A tyrosine on a surface strand, with hydrophobic residues and acidic loops close by, marks this site on a DUF2793 domain-containing protein from the Rhizobium/Agrobacterium group. An 80-residue minibinder meets it with a three-stranded sheet. Every structure and outcome here is computed, and no binding has been measured.

Target: MAFSGLHVVCAYAGASFMRDREQTVLGKVQWSESPATGVTTTNHAPPPLDETTGQPVFRIRTSSDAWVSVGPEPNATSGTRFLVPANIDFDIYVEAGDKLQWIST

Starting binder: SYYMMIEELKRLLKEALGVDVFIQIVDMPSKGMLVFFAQFRHKGRRIYISLEVEKDADIFSPERVDEIFRELAELIRAEQ

Computed backbone of the complex, before any changes:
């Protein structure tokens, strides 16, 4: 079945992501979710495992270009947001408690 | 190259604003655009910004890099 919308995977980053010099490898997957447009995820990012490794990340994939907001109370309609282009795995560092909301561009 | 451009932008932003940024460049060929994504920490928050830029033949020229740096700096400054 063809994917439509936005899918987010929350995981801990591998060392390569933190150093910017290697391909990103997701570590311990914590959850995944496909929120509807304008709907905030029910899950949130966990705290880091330690100070230097185990940073939480969101891997974001959308079927179309999307405005994405990330934070404890994200708002993709009226709040701070950023552009995620369609059909790529887009990885970002996040903070403990962060959730995600998105809308179509 | 994108890698060299990212390293130069990070250097310029560190020099001008004192921030350590994580930068990604994404190609949007259907729109003829590049998206510059930056994230950084400020006062215990993680801030995300994006900048859409037209992908011209001279995108890697020093003039375009300087223009993109100034645009990113303005966006970062507005979030601080």
């Amino acid at each position: 079945m063809a994917f439509s919308g936005l899918h987010v995977v929350c995981a801990y980053a591998g060392a390569s992501f933190m150093r910017d010099r290697e391909q990103t490898v997701l570590g311990k997957v914590q959850w995944s979710e496909s929120p509807a447009t304008g709907v905030t995820t029910t899950n949130h990012a966990p705290p880091p495992l330690d100070e230097t490794t185990g940073q939480p990340v969101f891997r974001i994939r959308t079927s179309s270009d999307a405005w994405v907001s990330v934070g404890p109370e994200p708002n993709a309609t009226s709040g701070t947001r950023f552009l995620v282009p369609a059909n790529i795995d887009f990885d970002i560092y996040v903070e403990a408690g962060d959730k995600l909301q998105w809308i179509s561009t | 190259s994108y890698y060299m451009m990212i390293e130069e932008l990070k250097r310029l932003l560190k020099e001008a604003l004192g921030v350590d940024v994580f930068i990604q460049i994404v190609d949007m060929p259907s729109k003829g655009m590049l998206v510059f994504f930056a994230q950084f920490r400020h006062k215990g928050r993680r801030i995300y910004i994006s900048l859409e830029v037209e992908k011209d033949a001279d995108i890697f020229s020093p003039e375009r890099v300087d223009e993109i740096f100034r645009e990113l700096a303005e966006l970062i400054r507005a979030e601080q």

Each round makes one or two swaps in the running best, initially the starting binder. Swapped residues always belong to the binder.

## Round 1

Binder R46 lies against target Y93 and forms a salt bridge with E95. Binder Y48 rests on target V70, F82 and I92 and hydrogen-bonds to the Y93 backbone. Rate R46->Y + Y48->V: helps, hurts, or neutral?

Prediction: Hurts, badly. The binder cannot be placed reliably. Valine probably leaves much of the hydrophobic patch uncovered, and tyrosine cannot form the salt bridge, but the two effects are not separated.

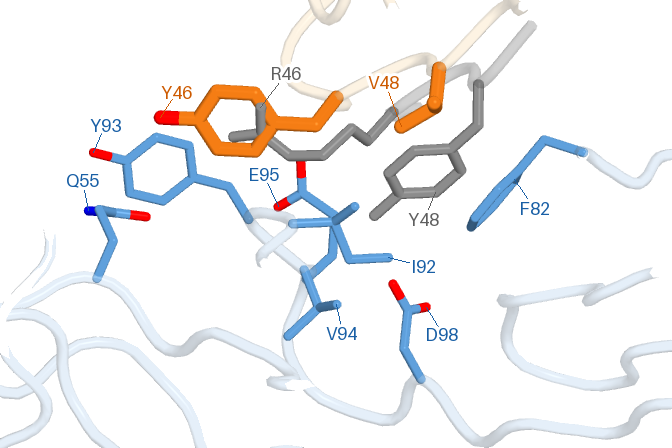
Y48->V and R46->Y near target F82, I92, Y93 and E95, with old side chains gray, new ones orange and target residues blue. The close-ups each come from a single predicted structure, whose polar contacts are dashed; the discussion ignores those that don't recur across predictions.

## Round 2

Binder Y48 offers both a ring for the target's hydrophobic patch and a hydrogen bond to target Y93. If Y48->F were the only difference from the running best, would predicted binding remain the same?

Prediction: No, it would decrease. The binder's placement becomes uncertain. Phenylalanine lacks only the hydroxyl, which suggests that this polar tip helps hold the ring in position.

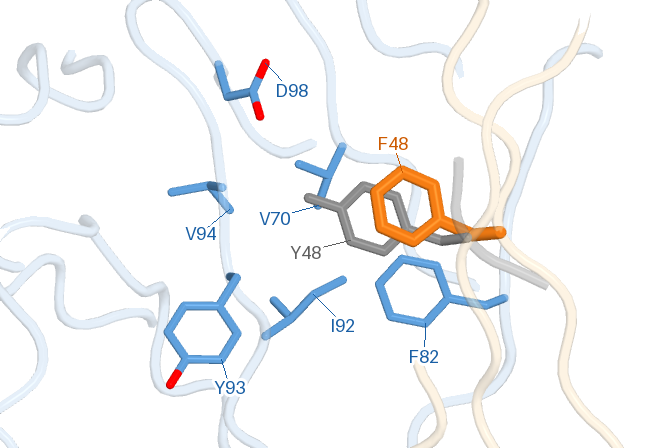
Y48->F among target V70, F82, I92 and Y93.

## Round 3

On strand 3, binder R46 meets target Y93 and E95, while binder D58 sits in a loop without lasting target contact. If we introduced R46->H + D58->S, should we expect the binder to improve?

Prediction: Yes, a large improvement is expected, and this becomes the running best. H46 lies along target Y93, V94 and E95, trading the salt bridge for a hydrogen bond to E95. Binder Q24 also gains contact with target R21. The histidine's fit may help, but an indirect effect of S58 is also possible.

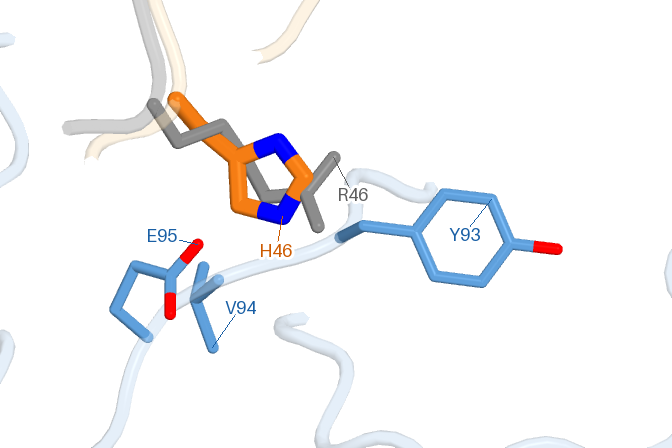
R46->H beside target Y93, V94 and E95.

## Round 4

Binder F22, on strand 1, leans on target F17 and Y93. Binder S50, on strand 3, sits against target F82 and L83 and hydrogen-bonds to the L83 backbone. Rate F22->I + S50->A: helps, hurts, or neutral?

Prediction: Hurts, by a wide margin. No dependable complex emerges. Alanine has no hydroxyl to offer the target backbone, and isoleucine replaces a flat ring with a branched chain. Either could be responsible.

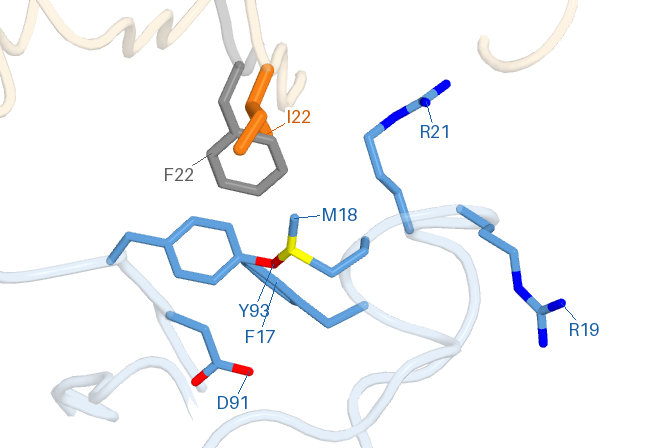
F22->I near target F17, D91 and Y93.

## Round 5

Binder Q24, on strand 1, touches target R21 and F90 and hydrogen-bonds to R21 and the D91 backbone. If Q24->K were the only difference, would modelled binding remain the same?

Prediction: No, it would increase, and K24 joins the running best. Lysine lets go of target R21, keeps the backbone bond and lies along F90 and D91, although binder V26 loses touch with F90. A positive side chain plausibly suits the neighborhood of acidic D91.

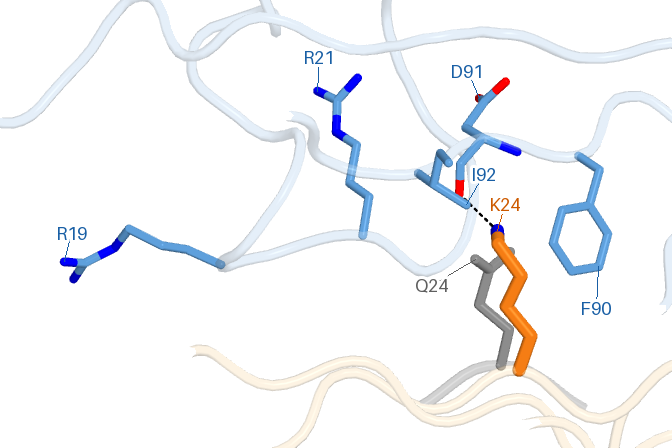
Q24->K beside target R21, F90 and D91.

## Round 6

From the middle strand, binder F37 nestles among target F82, F90 and I92. Binder R45, on strand 3, contacts target P72 and E95 and forms a salt bridge with D98. If we introduced F37->V + R45->Y, should we expect improvement?

Prediction: No, expect a steep decline. The modelled complex is too uncertain to read. Valine probably leaves a hollow between the target's rings, while tyrosine removes a complementary charge.

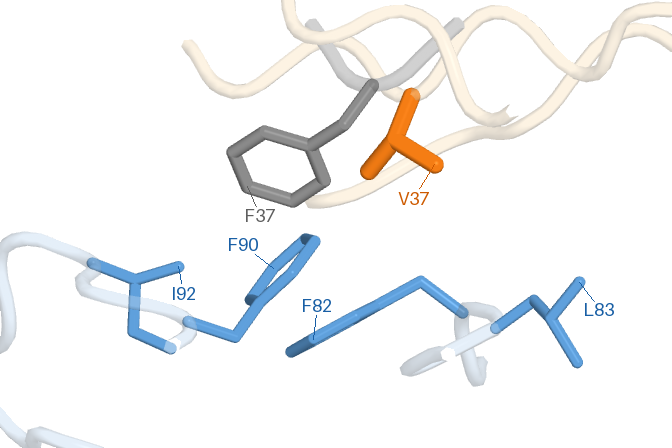
F37->V facing target F82, F90 and I92.

## Round 7

Binder Y3, in the first helix, has no regular target partner, whereas binder R45 reaches target P72, E95 and D98. Rate Y3->M + R45->K: helps, hurts, or neutral?

Prediction: Hurts. M3 stays clear of the target, and K45 only grazes target E95, without the D98 salt bridge. Arginine's broad, flat tip may span these loops better than lysine's amine, though the helix swap could contribute.

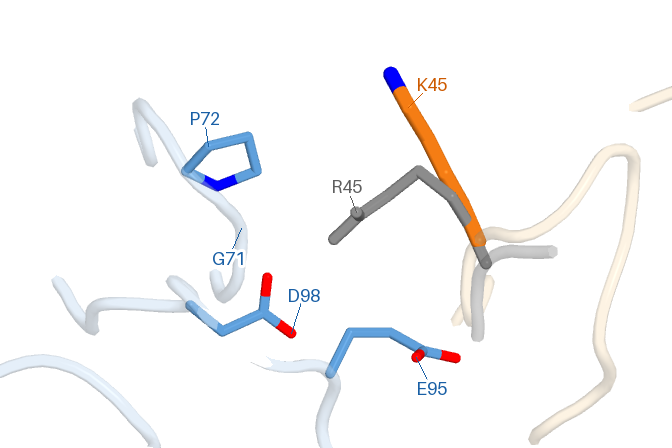
R45->K near target P72, E95 and D98.

## Round 8

Binder M28, on strand 1, lies across target D65, L83 and P85, and binder R45 pairs with target D98. If M28->Y + R45->H were the only differences, would predicted binding remain the same?

Prediction: No, it would decrease sharply. The binder has no trustworthy position on the target. A rigid ring may fit poorly where methionine can bend, and histidine is shorter than arginine and mostly uncharged.

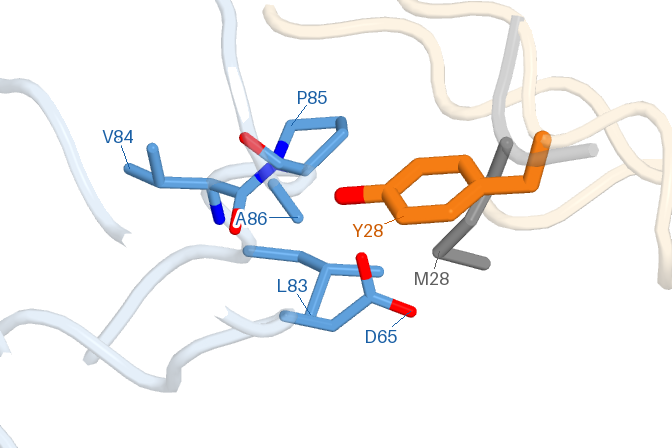
M28->Y near target D65, L83 and P85, with the variant laid onto the earlier design's pose.

## Round 9

Binder Q39, on strand 2, touches target Y93 and hydrogen-bonds to its backbone. Binder S50 does likewise at target L83, next to F82. If we introduced Q39->W + S50->L, should we expect the binder to improve?

Prediction: No, expect a large decline. The binder docks differently, with W39 against target P47 and P48 and L50 brushing target H44. Two bulkier side chains probably cannot fit where the polar ones approach the target backbone.

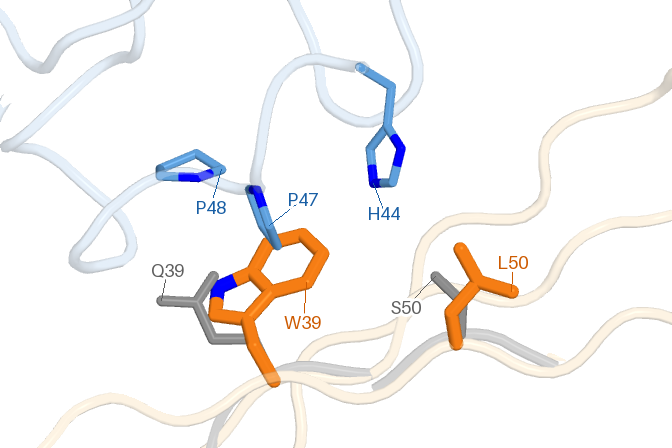
Q39->W + S50->L near target H44, P47 and P48, with the old binder laid onto the new pose.

## Round 10

Binder F22 now only skims target D91 and Y93. Binder H46 contacts target Y93, V94 and E95, with a hydrogen bond to the last. Rate F22->L + H46->R: helps, hurts, or neutral?

Prediction: Helps, greatly, and both swaps enter the running best. L22 just reaches target Y93. R46 hydrogen-bonds to the Y93 backbone and, through its own backbone, to target E95. Binder Y48 shifts its hydrogen bond from target Y93 to D98 and adds contact with V94, and binder V26 regains target F90. Binder K24 and Q39 lose some packing.

The rearranged hydrogen bonds may explain the gain, but neither swap is isolated. Since arginine leaves in one favorable pair and returns in another, its value may depend on its surroundings, or the partner swaps may matter more.

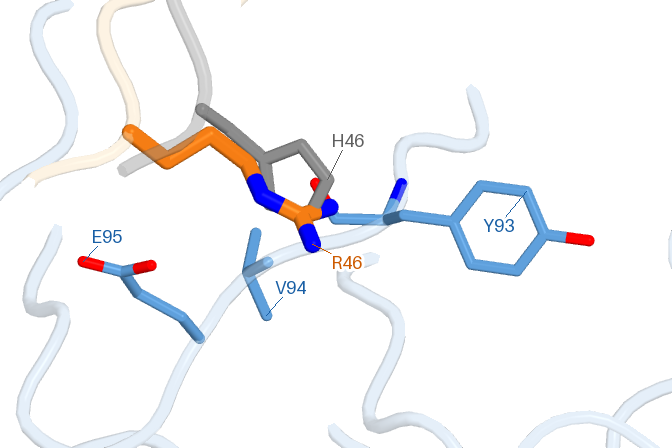
H46->R beside target Y93, V94 and E95.

## Round 11

Binder M28 covers target D65, L83 and P85, and binder F37 covers target F82, F90 and I92. If M28->N + F37->I were the only differences, would computed binding remain the same?

Prediction: No, it would fall a long way. The binder adopts another orientation, in which N28 hydrogen-bonds to target T80 and I37 has no lasting partner. Shrinking two hydrophobic contacts together likely undermines the original arrangement.

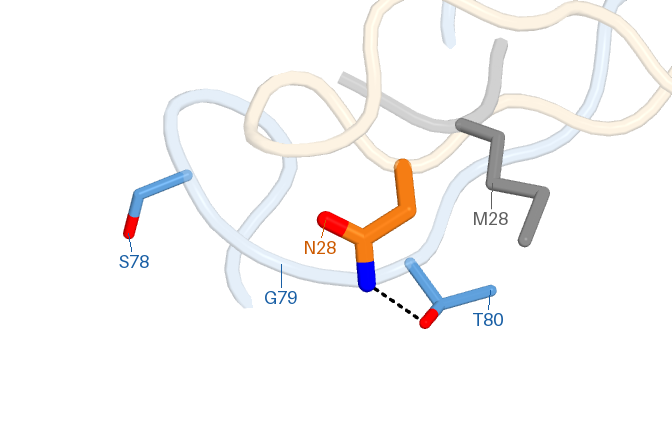
M28->N near target S78, G79 and T80, with the old binder laid onto the new pose.

## Round 12

Binder Y48 sits among target V70, F82, I92 and V94 and hydrogen-bonds to D98. If we introduced Y48->R, should we expect improvement?

Prediction: No, expect a severe decline. The binder settles differently, and R48 finds no consistent contact. Despite the acid at its edge, this pocket is mostly hydrophobic and is probably a costly place to bury a charge.

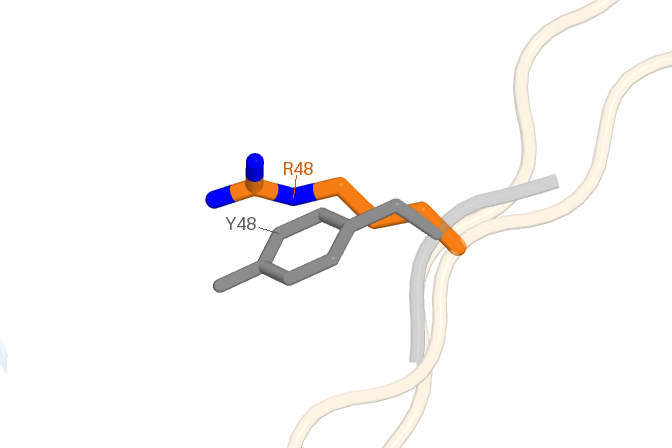
Y48->R, with the old binder laid onto the new pose and no target residue close enough to draw.

## Round 13

From the first helix, binder Y3 now makes glancing contact with target R21. Rate Y3->R: helps, hurts, or neutral?

Prediction: Neutral, so the running best keeps Y3. R3 does not engage the target, and this peripheral position seems to have little contact to lose.

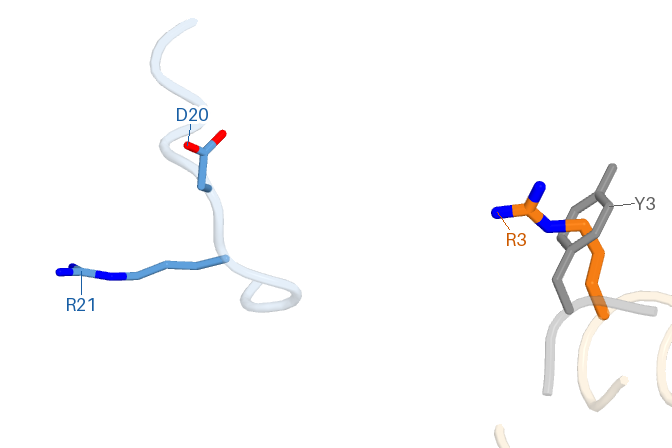
Y3->R near target D20 and R21.

## Round 14

Binder K24 rests on target F90 and bonds to the D91 backbone, while binder Y48 fills the pocket beside target D98. If K24->Q + Y48->I were the only differences, would predicted binding remain the same?

Prediction: No, it would decrease greatly. The binder shifts. Q24 keeps the backbone bond and touches target I92, while I48 retains target V70, F82 and I92 but misses V94 and D98. Binder R46 exchanges its bond to target Y93 for salt bridges with E95 and D98, and binder F37 and R45 lose some packing. The new charge pairs apparently cannot offset these losses.

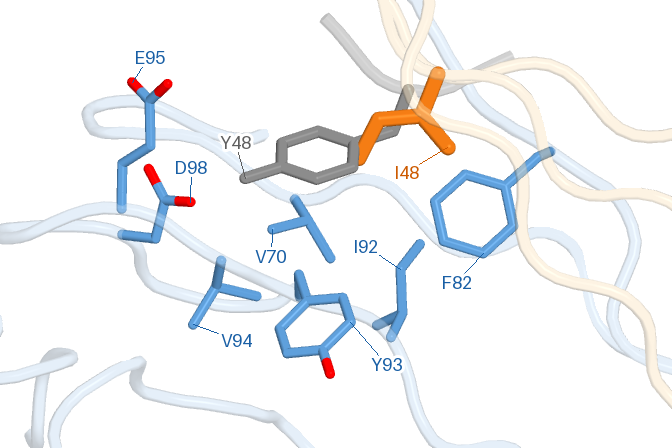
Y48->I among target V70, F82, I92, V94 and D98.

## Round 15

Binder K24 meets target F90 and D91, and binder I47, on strand 3, lightly brushes target T80. If we introduced K24->Q + I47->V, should we expect the binder to improve?

Prediction: No, expect a major decline. Q24 holds the backbone bond but leaves target F90, and V47 loses its faint contact. Binder R46 trades its hydrogen bonds for a salt bridge with target E95, binder Y48 regains its bond to target Y93, and binder M28 leaves target L83. Round 5 suggests that losing lysine contributes, although V47 may share the blame.

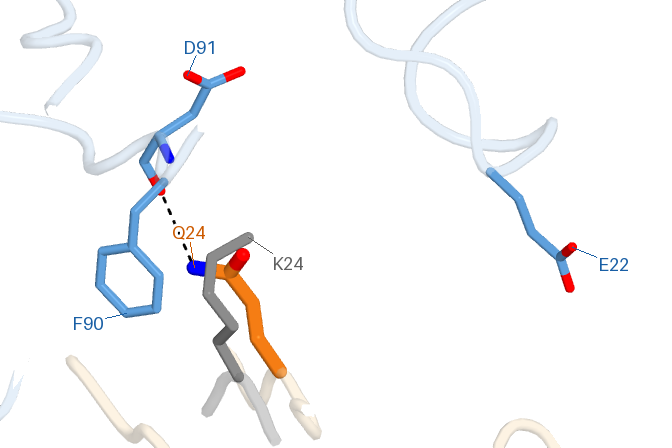
K24->Q near target E22, F90 and D91.

## Round 16

Binder K24 lays its chain against target F90 while bonding to the D91 backbone. Rate K24->H: helps, hurts, or neutral?

Prediction: Hurts, heavily. H24 makes only faint contact with either residue, and the hydrogen bond disappears. A short, stiff ring probably cannot reach where flexible lysine and glutamine both do.

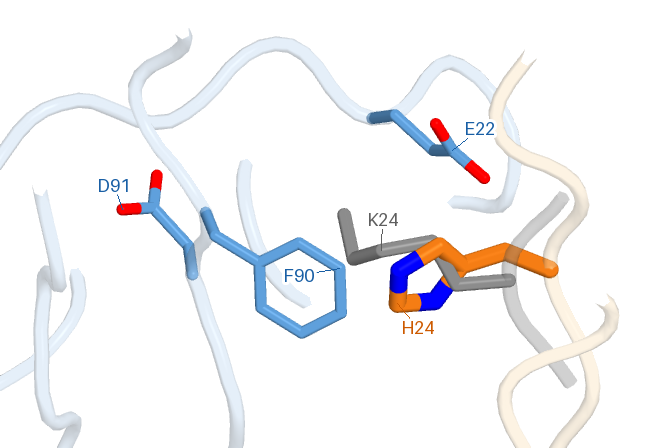
K24->H near target E22, F90 and D91.

## Round 17

In the binder's loops, K31 forms a salt bridge with target D65, and G44 just meets target E95. If K31->H + G44->E were the only differences, would modelled binding remain the same?

Prediction: Yes, about the same, and neither swap is kept. H31 only skims target D65, and E44 stays at the fringe of target E95. The salt bridge may be worth little, as is common where water competes for the charges.

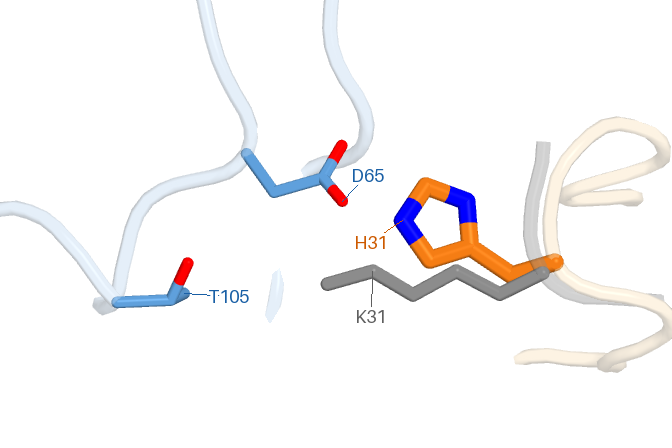
K31->H near target D65 and T105.

## Round 18

Binder L75, in the second helix, makes no sustained contact with the target. If we introduced L75->I, should we expect improvement?

Prediction: No, expect no meaningful change, and L75 stays. I75 is likewise outside the interface, where a similar hydrophobic side chain appears to be tolerated.

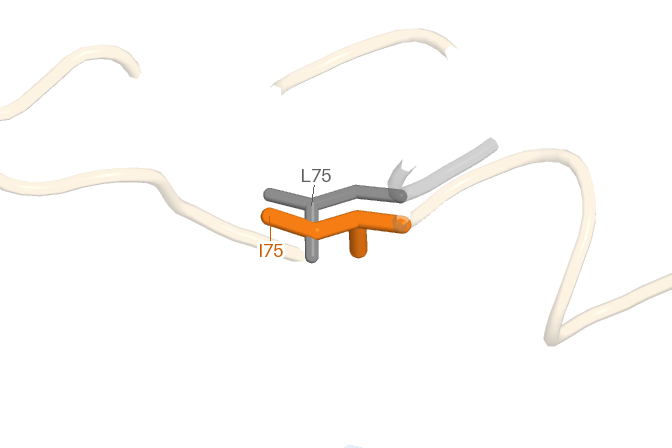
L75->I, with no target residue close enough to draw.

## Which design ranks highest?

The running best from round 10 is predicted to be far better than the start. It carries F22->L + Q24->K + D58->S, with position 46 back at arginine.

Final binder: SYYMMIEELKRLLKEALGVDVLIKIVDMPSKGMLVFFAQFRHKGRRIYISLEVEKDASIFSPERVDEIFRELAELIRAEQ

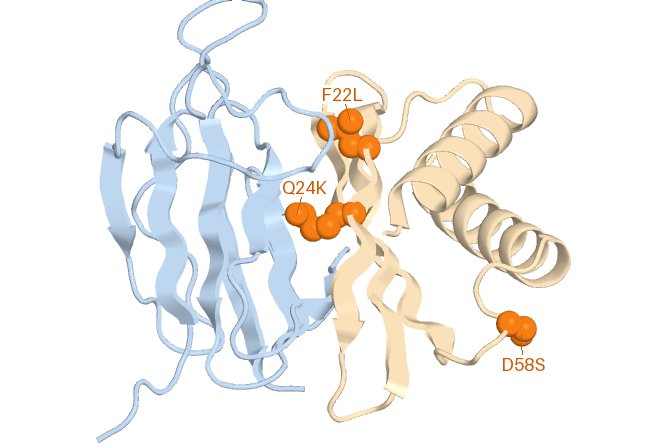
The final complex, with the target pale blue, the binder pale orange and side chains that differ from the start as orange spheres.

## What does this target want from a binder?

The predictions favor a sheet with a hydrophobic center. Binder Y48 has the clearest support, with a ring for target V70, F82, I92 and V94 and a hydroxyl for D98. Binder F37 supplies a ring for target F82, F90 and I92, while binder V26, M28 and V35 cover the area around target P85. The evidence for F37 and M28 comes only from paired swaps.

Around that center, the predictions favor polar groups that reach the target backbone: binder K24 at D91, Q39 and R46 at Y93, and a small S50 at L83. Lysine outranks glutamine and histidine at position 24. Binder arginines 41, 45 and 46 border the target's acidic E95 and D98 region, although histidine can also serve at 46.

They disfavor replacing Y48, even with phenylalanine, and paired swaps that shrink F37, replace M28, R45 or S50, or add bulk at 39. Binder positions 3, 31, 44 and 75 appear more forgiving.